Biochemist: What is the target, and where does the binder sit?

Structural biologist: It is the flagellar protein FliS from Alphaproteobacteria. A nanobody sits on a largely helical, partly hydrophobic surface. The structures and binding outcomes are all computational estimates, and none has been measured.

Biochemist: The target sequence is: MQHNVHQLGVQAYGAARRTQTPLRVIVELYDAMLCAVAHAKQAKLEGRPENEFRAVERATQVLLGLDGVLNHDDSRARPLAETLHAYYKTTLVQVHRARAAKSPDAELRYASVQRQILTMREAFAAVAGVPSLVAQRSEKTA

The starting nanobody, our first template, is: EVQLVESGGGLVQAGGSLRLSCVASGINVNLAFMAWYRQPPGNERDWVATIVGPPTRYADSVKGRFTVSRDNAKNTLYLQMNSLEPEDTATYYCWDYIRKIWGQGTLVTVSS

In silico complex, binder last:
């Protein structure tokens, strides 16, 4: 019997599934993080530091939440969980460095962070069976 | 069906270099959560490196000498191994975290 999604979603996140957080929720958190970083970038461009600060704080809260649900207890999953943990810490540092930077460097830093988050979002979306944001954009380019 | 096929192993002198390949079918390597493991003769499989999107991570024993990368066009995961030591002698496996699938392995022998 072939199960194309037999354990892809459950077992893939099962490597970190001690939290039992559904993979769809993970993708929603990535989307919220993309939105927050986009808002921070726009606020920087508009010279609105209060709006930029709030957007960075939203991104920070999402990153801390994603880090908090990692399962470090399973020996086969642990290298993945540690890799994601390091990625979230690095991403957090990069967001705050973008906030601290001046234009045009700040915008380049925010764009780099957006690309990194999008790559990870697309990886989780593929596992979770959630539509790609890149494929949706391709359909709109007609 | 997902398949992983490793290649590029062989005999190399200490201090030398090799590049291992893991060709994947049935998945998109760029969206996959992948790792390299190695099994020294008579030992358990040890973690070597992980790649997840852009982020990578390495075991302390190989950091600075080994580099993991991907080739989008060839759907292939690579392990570039430099400054090889006899202790790097092992069968090297690629691993898909999501599907829990190993390749068949490729043997690397580092001679002094």
């Amino acid at each position: 019997m072939q199960h194309n999604v037999h354990q892809l979603g459950v077992q893939a996140y099962g490597a970190a599934r001690r939290t039992q957080t559904p993979l769809r929720v993970i993708v929603e958190l990535y989307d919220a993080m993309l939105c927050a970083v986009a808002h921070a970038k726009q606020a920087k461009l508009e010279g609105r530091p209060e709006n930029e600060f709030r957007a960075v704080e939203r991104a920070t809260q999402v990153l801390l939440g994603l880090d908090g649900v990692l399962n470090h207890d399973d020996s086969r999953a642990r290298p993945l969980a540690e890799t994601l943990h390091a990625y979230y810490k690095t991403t957090l540092v990069q967001v705050h460095r973008a906030r601290a930077a001046k234009s045009p460097d700040a915008e380049l830093r925010y764009a780099s962070v957006q690309r990194q988050i999008l790559t990870m979002r697309e990886a989780f979306a593929a596992v979770a069976g959630v539509p790609s944001l890149v494929a949706q954009r391709s359909e709109k380019t007609a | 069906e997902v398949q992983l096929v490793e290649s590029g192993g062989g005999l190399v002198q200490a201090g030398g270099s090799l590049r291992l390949s893991c060709v994947a079918s049935g998945i998109n390597v760029n969206l996959a959560f992948m790792a390299w493991y190695r099994q020294p003769p008579g030992n358990e499989r040890d973690w070597v490196a992980t790649i997840v999107g852009p982020p990578t991570r390495y075991a302390d024993s190989v950091k600075g000498r080994f580099t993991v990368s991907r080739d989008n066009a060839k759907n292939t995961l690579y392990l570039q191994m430099n400054s090889l030591e006899p202790e790097d002698t092992a069968t090297y496996y690629c691993w898909d975290y999501i599907r829990k699938i190993w390749g068949q392995g490729t043997l690397v022998t580092v001679s002094s």

Numbering each chain sequentially, what touches what?

Structural biologist: Binder L31 and F33 in CDR1 meet the target helix around A123. CDR2 spans target T83, Y87 and M120, and its R57 forms a salt bridge with target E82. In CDR3, Y97 and I98 rest on target L80 and V127, respectively.

Biochemist: Is the variant with Y to W at position 97 worse at binding the target than the template?

Structural biologist: Yes, it is predicted to be worse. The tyrosine lies against target L80, whereas tryptophan yields no reliable pose. The larger ring may not fit.

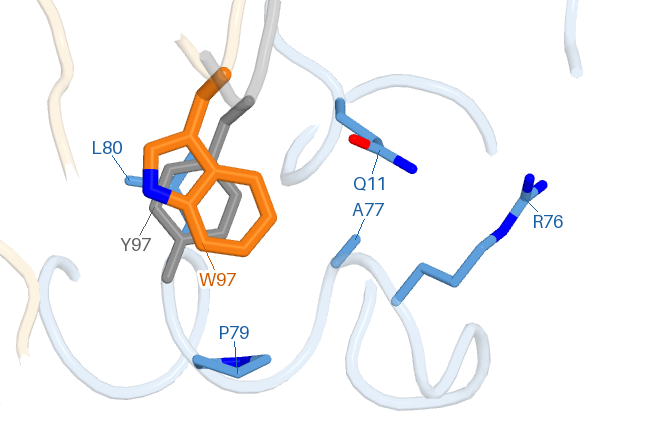
Y to W at position 97 near target R76, P79 and L80, with the old side chain gray, the new one orange and target residues blue. In every panel, a dashed line is a polar contact in that particular model; the text counts only contacts that most of the models share.

Biochemist: Does F to M at position 33, with R to I at position 99, make binding worse?

Structural biologist: No, the predictions are comparable, so the template stays. Methionine keeps the ring's contacts with target L80, A123 and F124, plausibly because it is also hydrophobic. Neither residue at CDR3 position 99 makes steady contact.

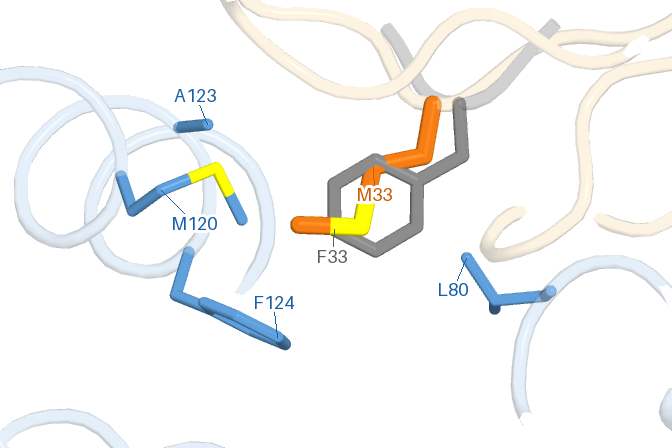
F to M at position 33 beside target L80, M120, A123 and F124.

Biochemist: Does N to T at position 28, with K to R at position 100, compromise binding?

Structural biologist: No, it is a predicted improvement and becomes the template. In CDR3, arginine rests against target Q11, which lysine only grazes. CDR1 position 28 has no steady contact either way. Since they change together, neither substitution can take the credit.

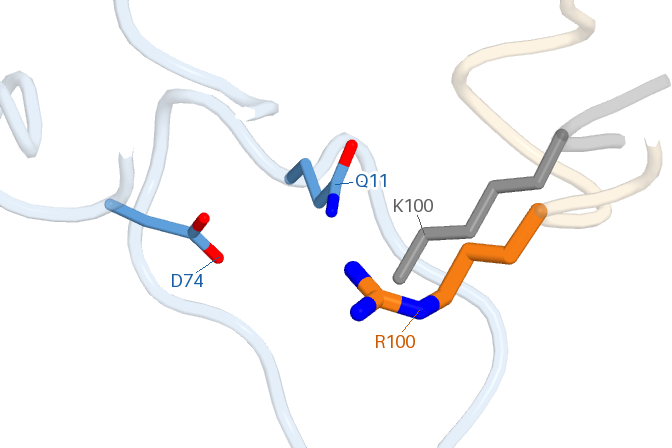
K to R at position 100 near target Q11 and D74.

Biochemist: Is binding lower or higher after I to F at position 98?

Structural biologist: Higher, as modelled, and we carry it forward. Isoleucine touches target V10 and V127, while phenylalanine reaches G9, L80, F124 and V127. Binder F33 also gains target M120. The broader ring probably fills this hydrophobic patch better.

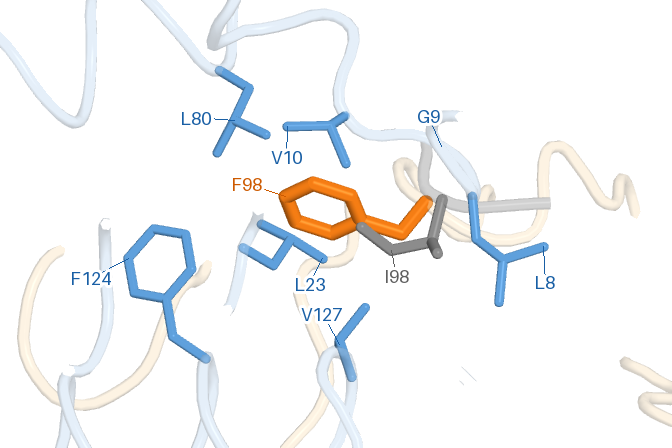
I to F at position 98 among target G9, V10, L80, F124 and V127.

Biochemist: Summarise the consequence of F to S at position 98 with R to I at position 100.

Structural biologist: Greatly reduced predicted binding, with no dependable pose. Small, polar serine presumably cannot replace the ring against target L80, F124 and V127, but the arginine beside target Q11 goes too, so the blame cannot be apportioned.

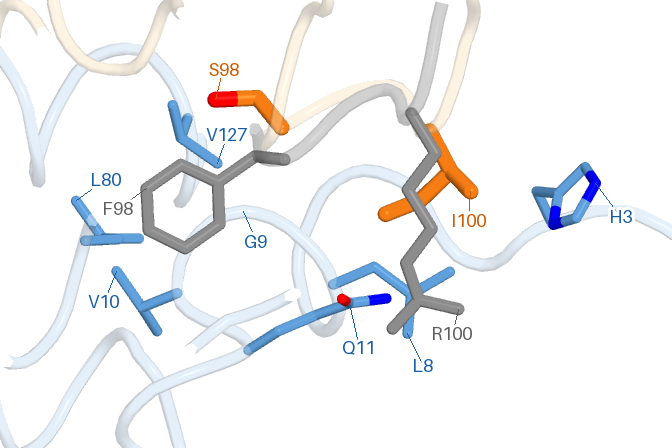
F to S at position 98 and R to I at position 100 near target Q11, L80 and V127.

Biochemist: Will F to L at position 98 let the binder engage more strongly?

Structural biologist: No, less strongly in the prediction. Leucine keeps target F124 and V127 but misses G9 and L80. Binder R99 picks up V127, while binder L31 loses its helix contacts. Hydrophobicity without the ring's reach seems insufficient.

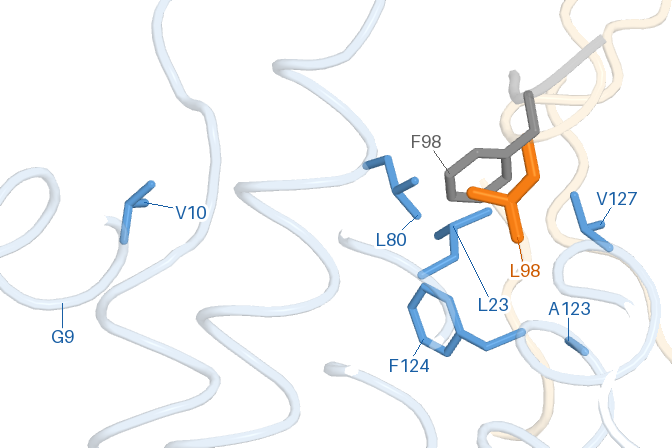
F to L at position 98 near target G9, L80, F124 and V127.

Biochemist: Is the variant with R to T at position 99 worse at binding the target?

Structural biologist: Yes, it is computed to be worse. Neither side chain touches the target steadily, so the contacts do not explain it.

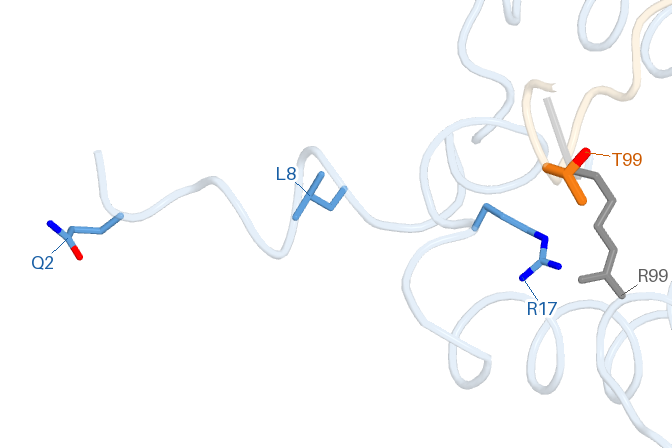
R to T at position 99 near target Q2, L8 and R17.

Biochemist: Is L to F at position 31 worse than the template?

Structural biologist: Yes, predicted binding is worse. Leucine lies along target E122, A123 and A126, but phenylalanine finds no lasting contact, although binder V52 gains target T83. The rigid ring may suit that helix face poorly.

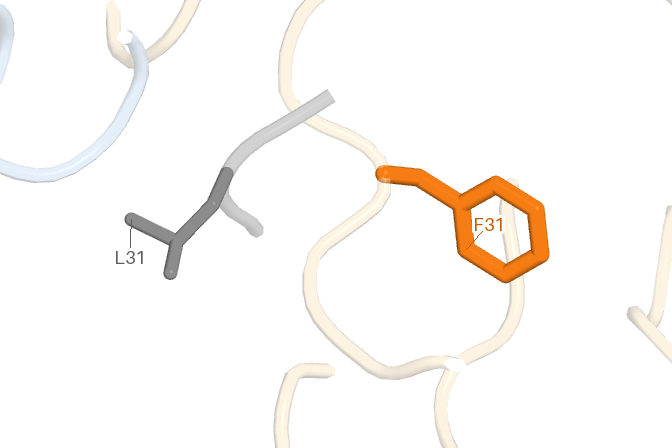
L to F at position 31, with the old binder laid onto the new pose and no target residue close enough to draw.

Biochemist: Does V to L at position 52, with R to N at position 99, compromise binding?

Structural biologist: Yes, severely, according to the prediction. Leucine extends the valine's contact with target M120 to L80, T83 and L84, yet binder F33 loses target V127 and binder F98 loses target L80. It may crowd those rings, though the asparagine, itself without steady contact, could also contribute.

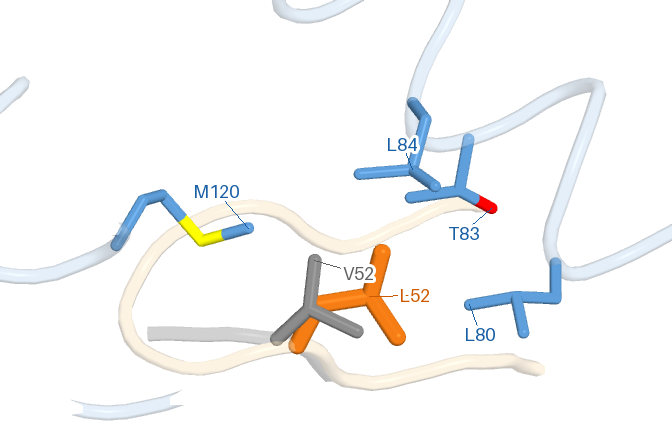
V to L at position 52 among target L80, T83, L84 and M120.

Biochemist: Is binding lower or higher after R to K at position 100?

Structural biologist: Predicted binding is higher, making this the template. The restored lysine rests on target R17, where arginine meets Q11. Both are positive, so charge offers no obvious explanation. The earlier paired gain may owe something to binder T28, though position 98 has changed since.

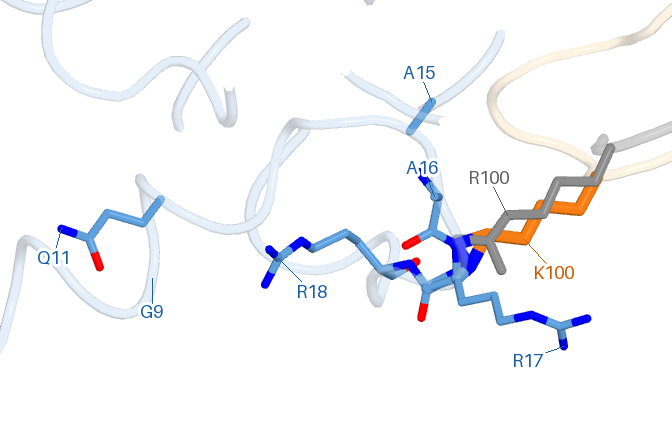
R to K at position 100 near target Q11 and R17.

Biochemist: What is the consequence of P to S at position 55?

Structural biologist: Reduced binding is expected. This CDR2 proline nestles against target Y87 and M120, while serine only brushes them and T83. Other binder residues gain contacts, but binder L31 loses its own. Proline probably supplies both nonpolar surface and loop rigidity.

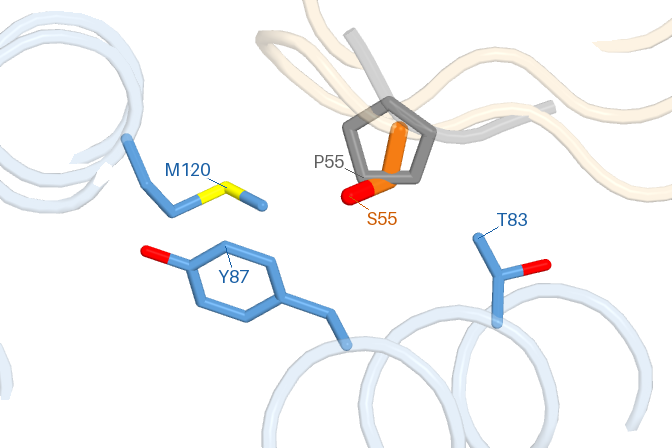
P to S at position 55 beside target T83, Y87 and M120.

Biochemist: Will L to I at position 31, with Y to E at position 97, strengthen engagement?

Structural biologist: No, it is predicted to be far weaker, and no credible pose emerges. Replacing a ring with a charge beside target L80 is plausibly costly, but isoleucine's different branching could also upset packing around target A123.

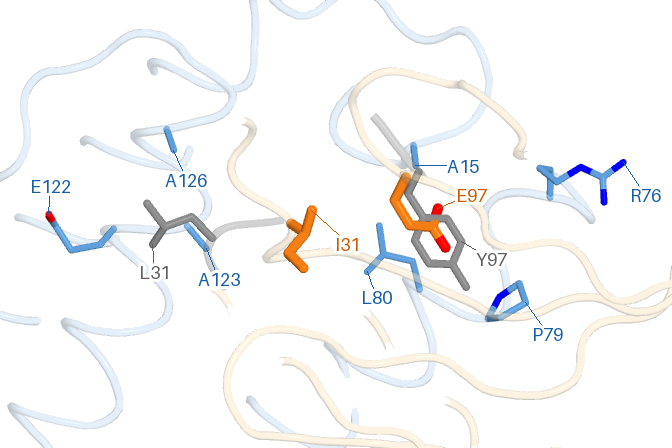
L to I at position 31 and Y to E at position 97, laid onto the earlier pose near target L80, E122, A123 and A126.

Biochemist: Is the variant with T to D at position 50 worse at binding the target?

Structural biologist: Yes, it is modelled as worse. Aspartate keeps the threonine's contact with target T83 and adds a hydrogen bond to it. However, the pose shifts, and despite other gains, binder Y37, P54 and P55 lose target R76, T119 and M120, respectively. Burying a charge may cost more than the bond repays.

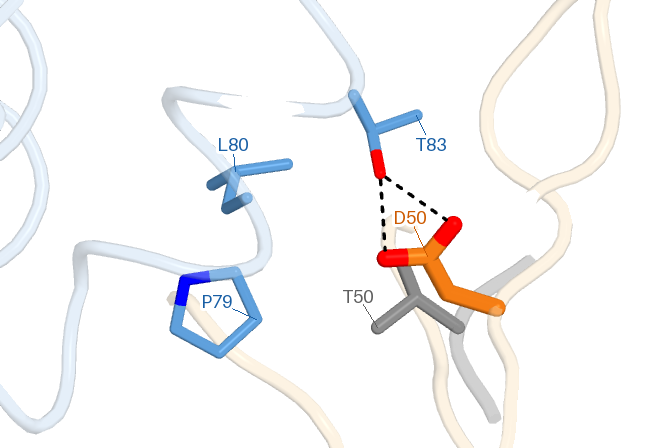
T to D at position 50 beside target P79, L80 and T83.

Biochemist: Is F to Y at position 33 worse than the template?

Structural biologist: Yes, far worse in the prediction. Tyrosine hydrogen-bonds to the backbone of target M120 and gains L84 but loses V127. Binder L31 also loses target A123 and A126, and binder P54 loses target T119. Accommodating the hydroxyl seems to disturb the surrounding hydrophobic fit.

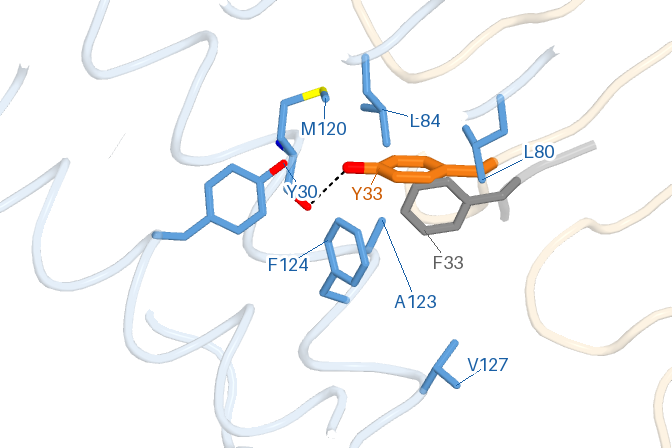
F to Y at position 33 among target L80, L84, M120, F124 and V127.

Biochemist: Does R to L at position 99 compromise binding?

Structural biologist: Yes, it is predicted to. Arginine skims target A126 and V127, while leucine makes no steady contact. The pose moves, and binder L31 comes off its helix, so the effect may be indirect.

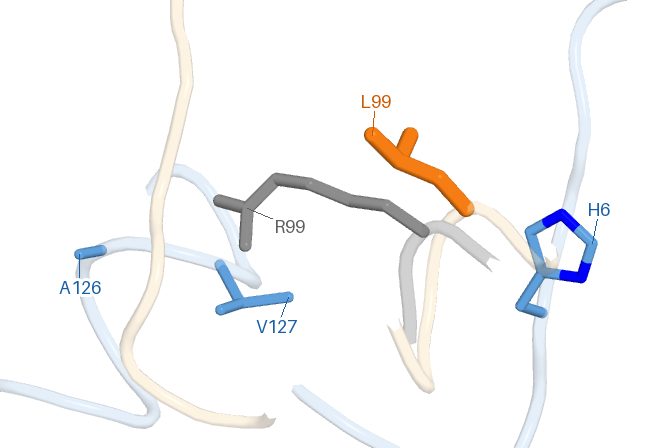
R to L at position 99 near target H6, A126 and V127.

Biochemist: Is binding lower or higher after L to D at position 31?

Structural biologist: Lower, as computed. Aspartate retains target A126 but loses E122 and A123. It offers less nonpolar surface and may be repelled by that glutamate.

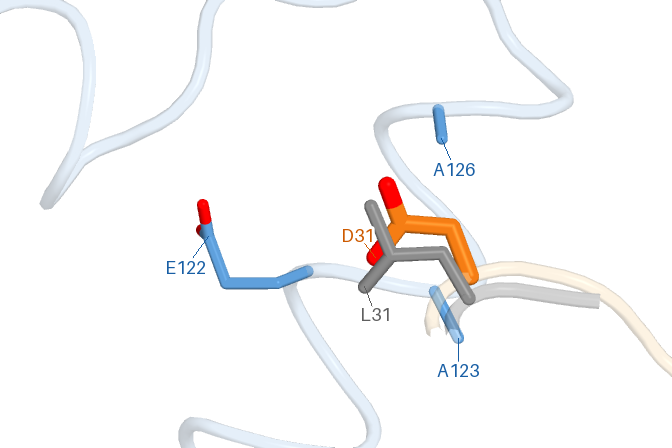
L to D at position 31 beside target E122, A123 and A126.

Biochemist: Which design is best overall?

Structural biologist: The one keeping N to T at position 28 and I to F at position 98. Its modelled interface is confident, and its predicted binding is far better than the start's.

Its sequence is: EVQLVESGGGLVQAGGSLRLSCVASGITVNLAFMAWYRQPPGNERDWVATIVGPPTRYADSVKGRFTVSRDNAKNTLYLQMNSLEPEDTATYYCWDYFRKIWGQGTLVTVSS

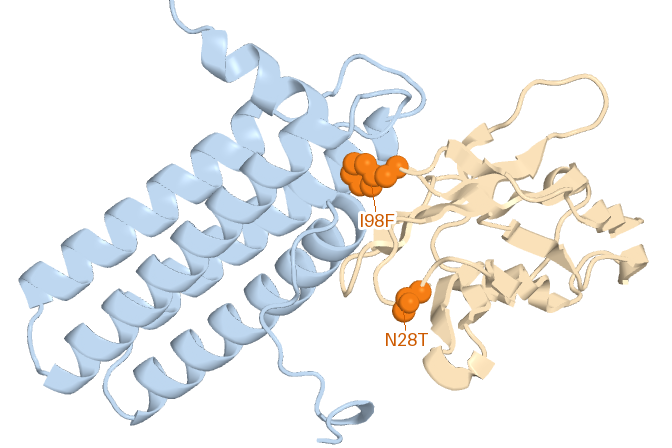
The final complex, with the target pale blue, the binder pale orange and side chains that differ from the start as orange spheres.

Biochemist: So what does this target want from a binder?

Structural biologist: The predictions favor hydrophobic coverage of target L80, F124 and V127 by binder F33 and F98, with methionine apparently tolerated at 33. Around that core, they favor the binder's leucine at 31, compact threonine and valine at 50 and 52, proline at 55 and tyrosine at 97. Binder R57 keeps its salt bridge with target E82, and R99 and K100 are preferred at the edge.

They disfavor extra bulk at 31 or 97, acidic residues at 31 or 50, a hydroxyl on the ring at 33 and smaller side chains at 98. An added contact or hydrogen bond appears to be a poor trade when neighboring residues lose their packing.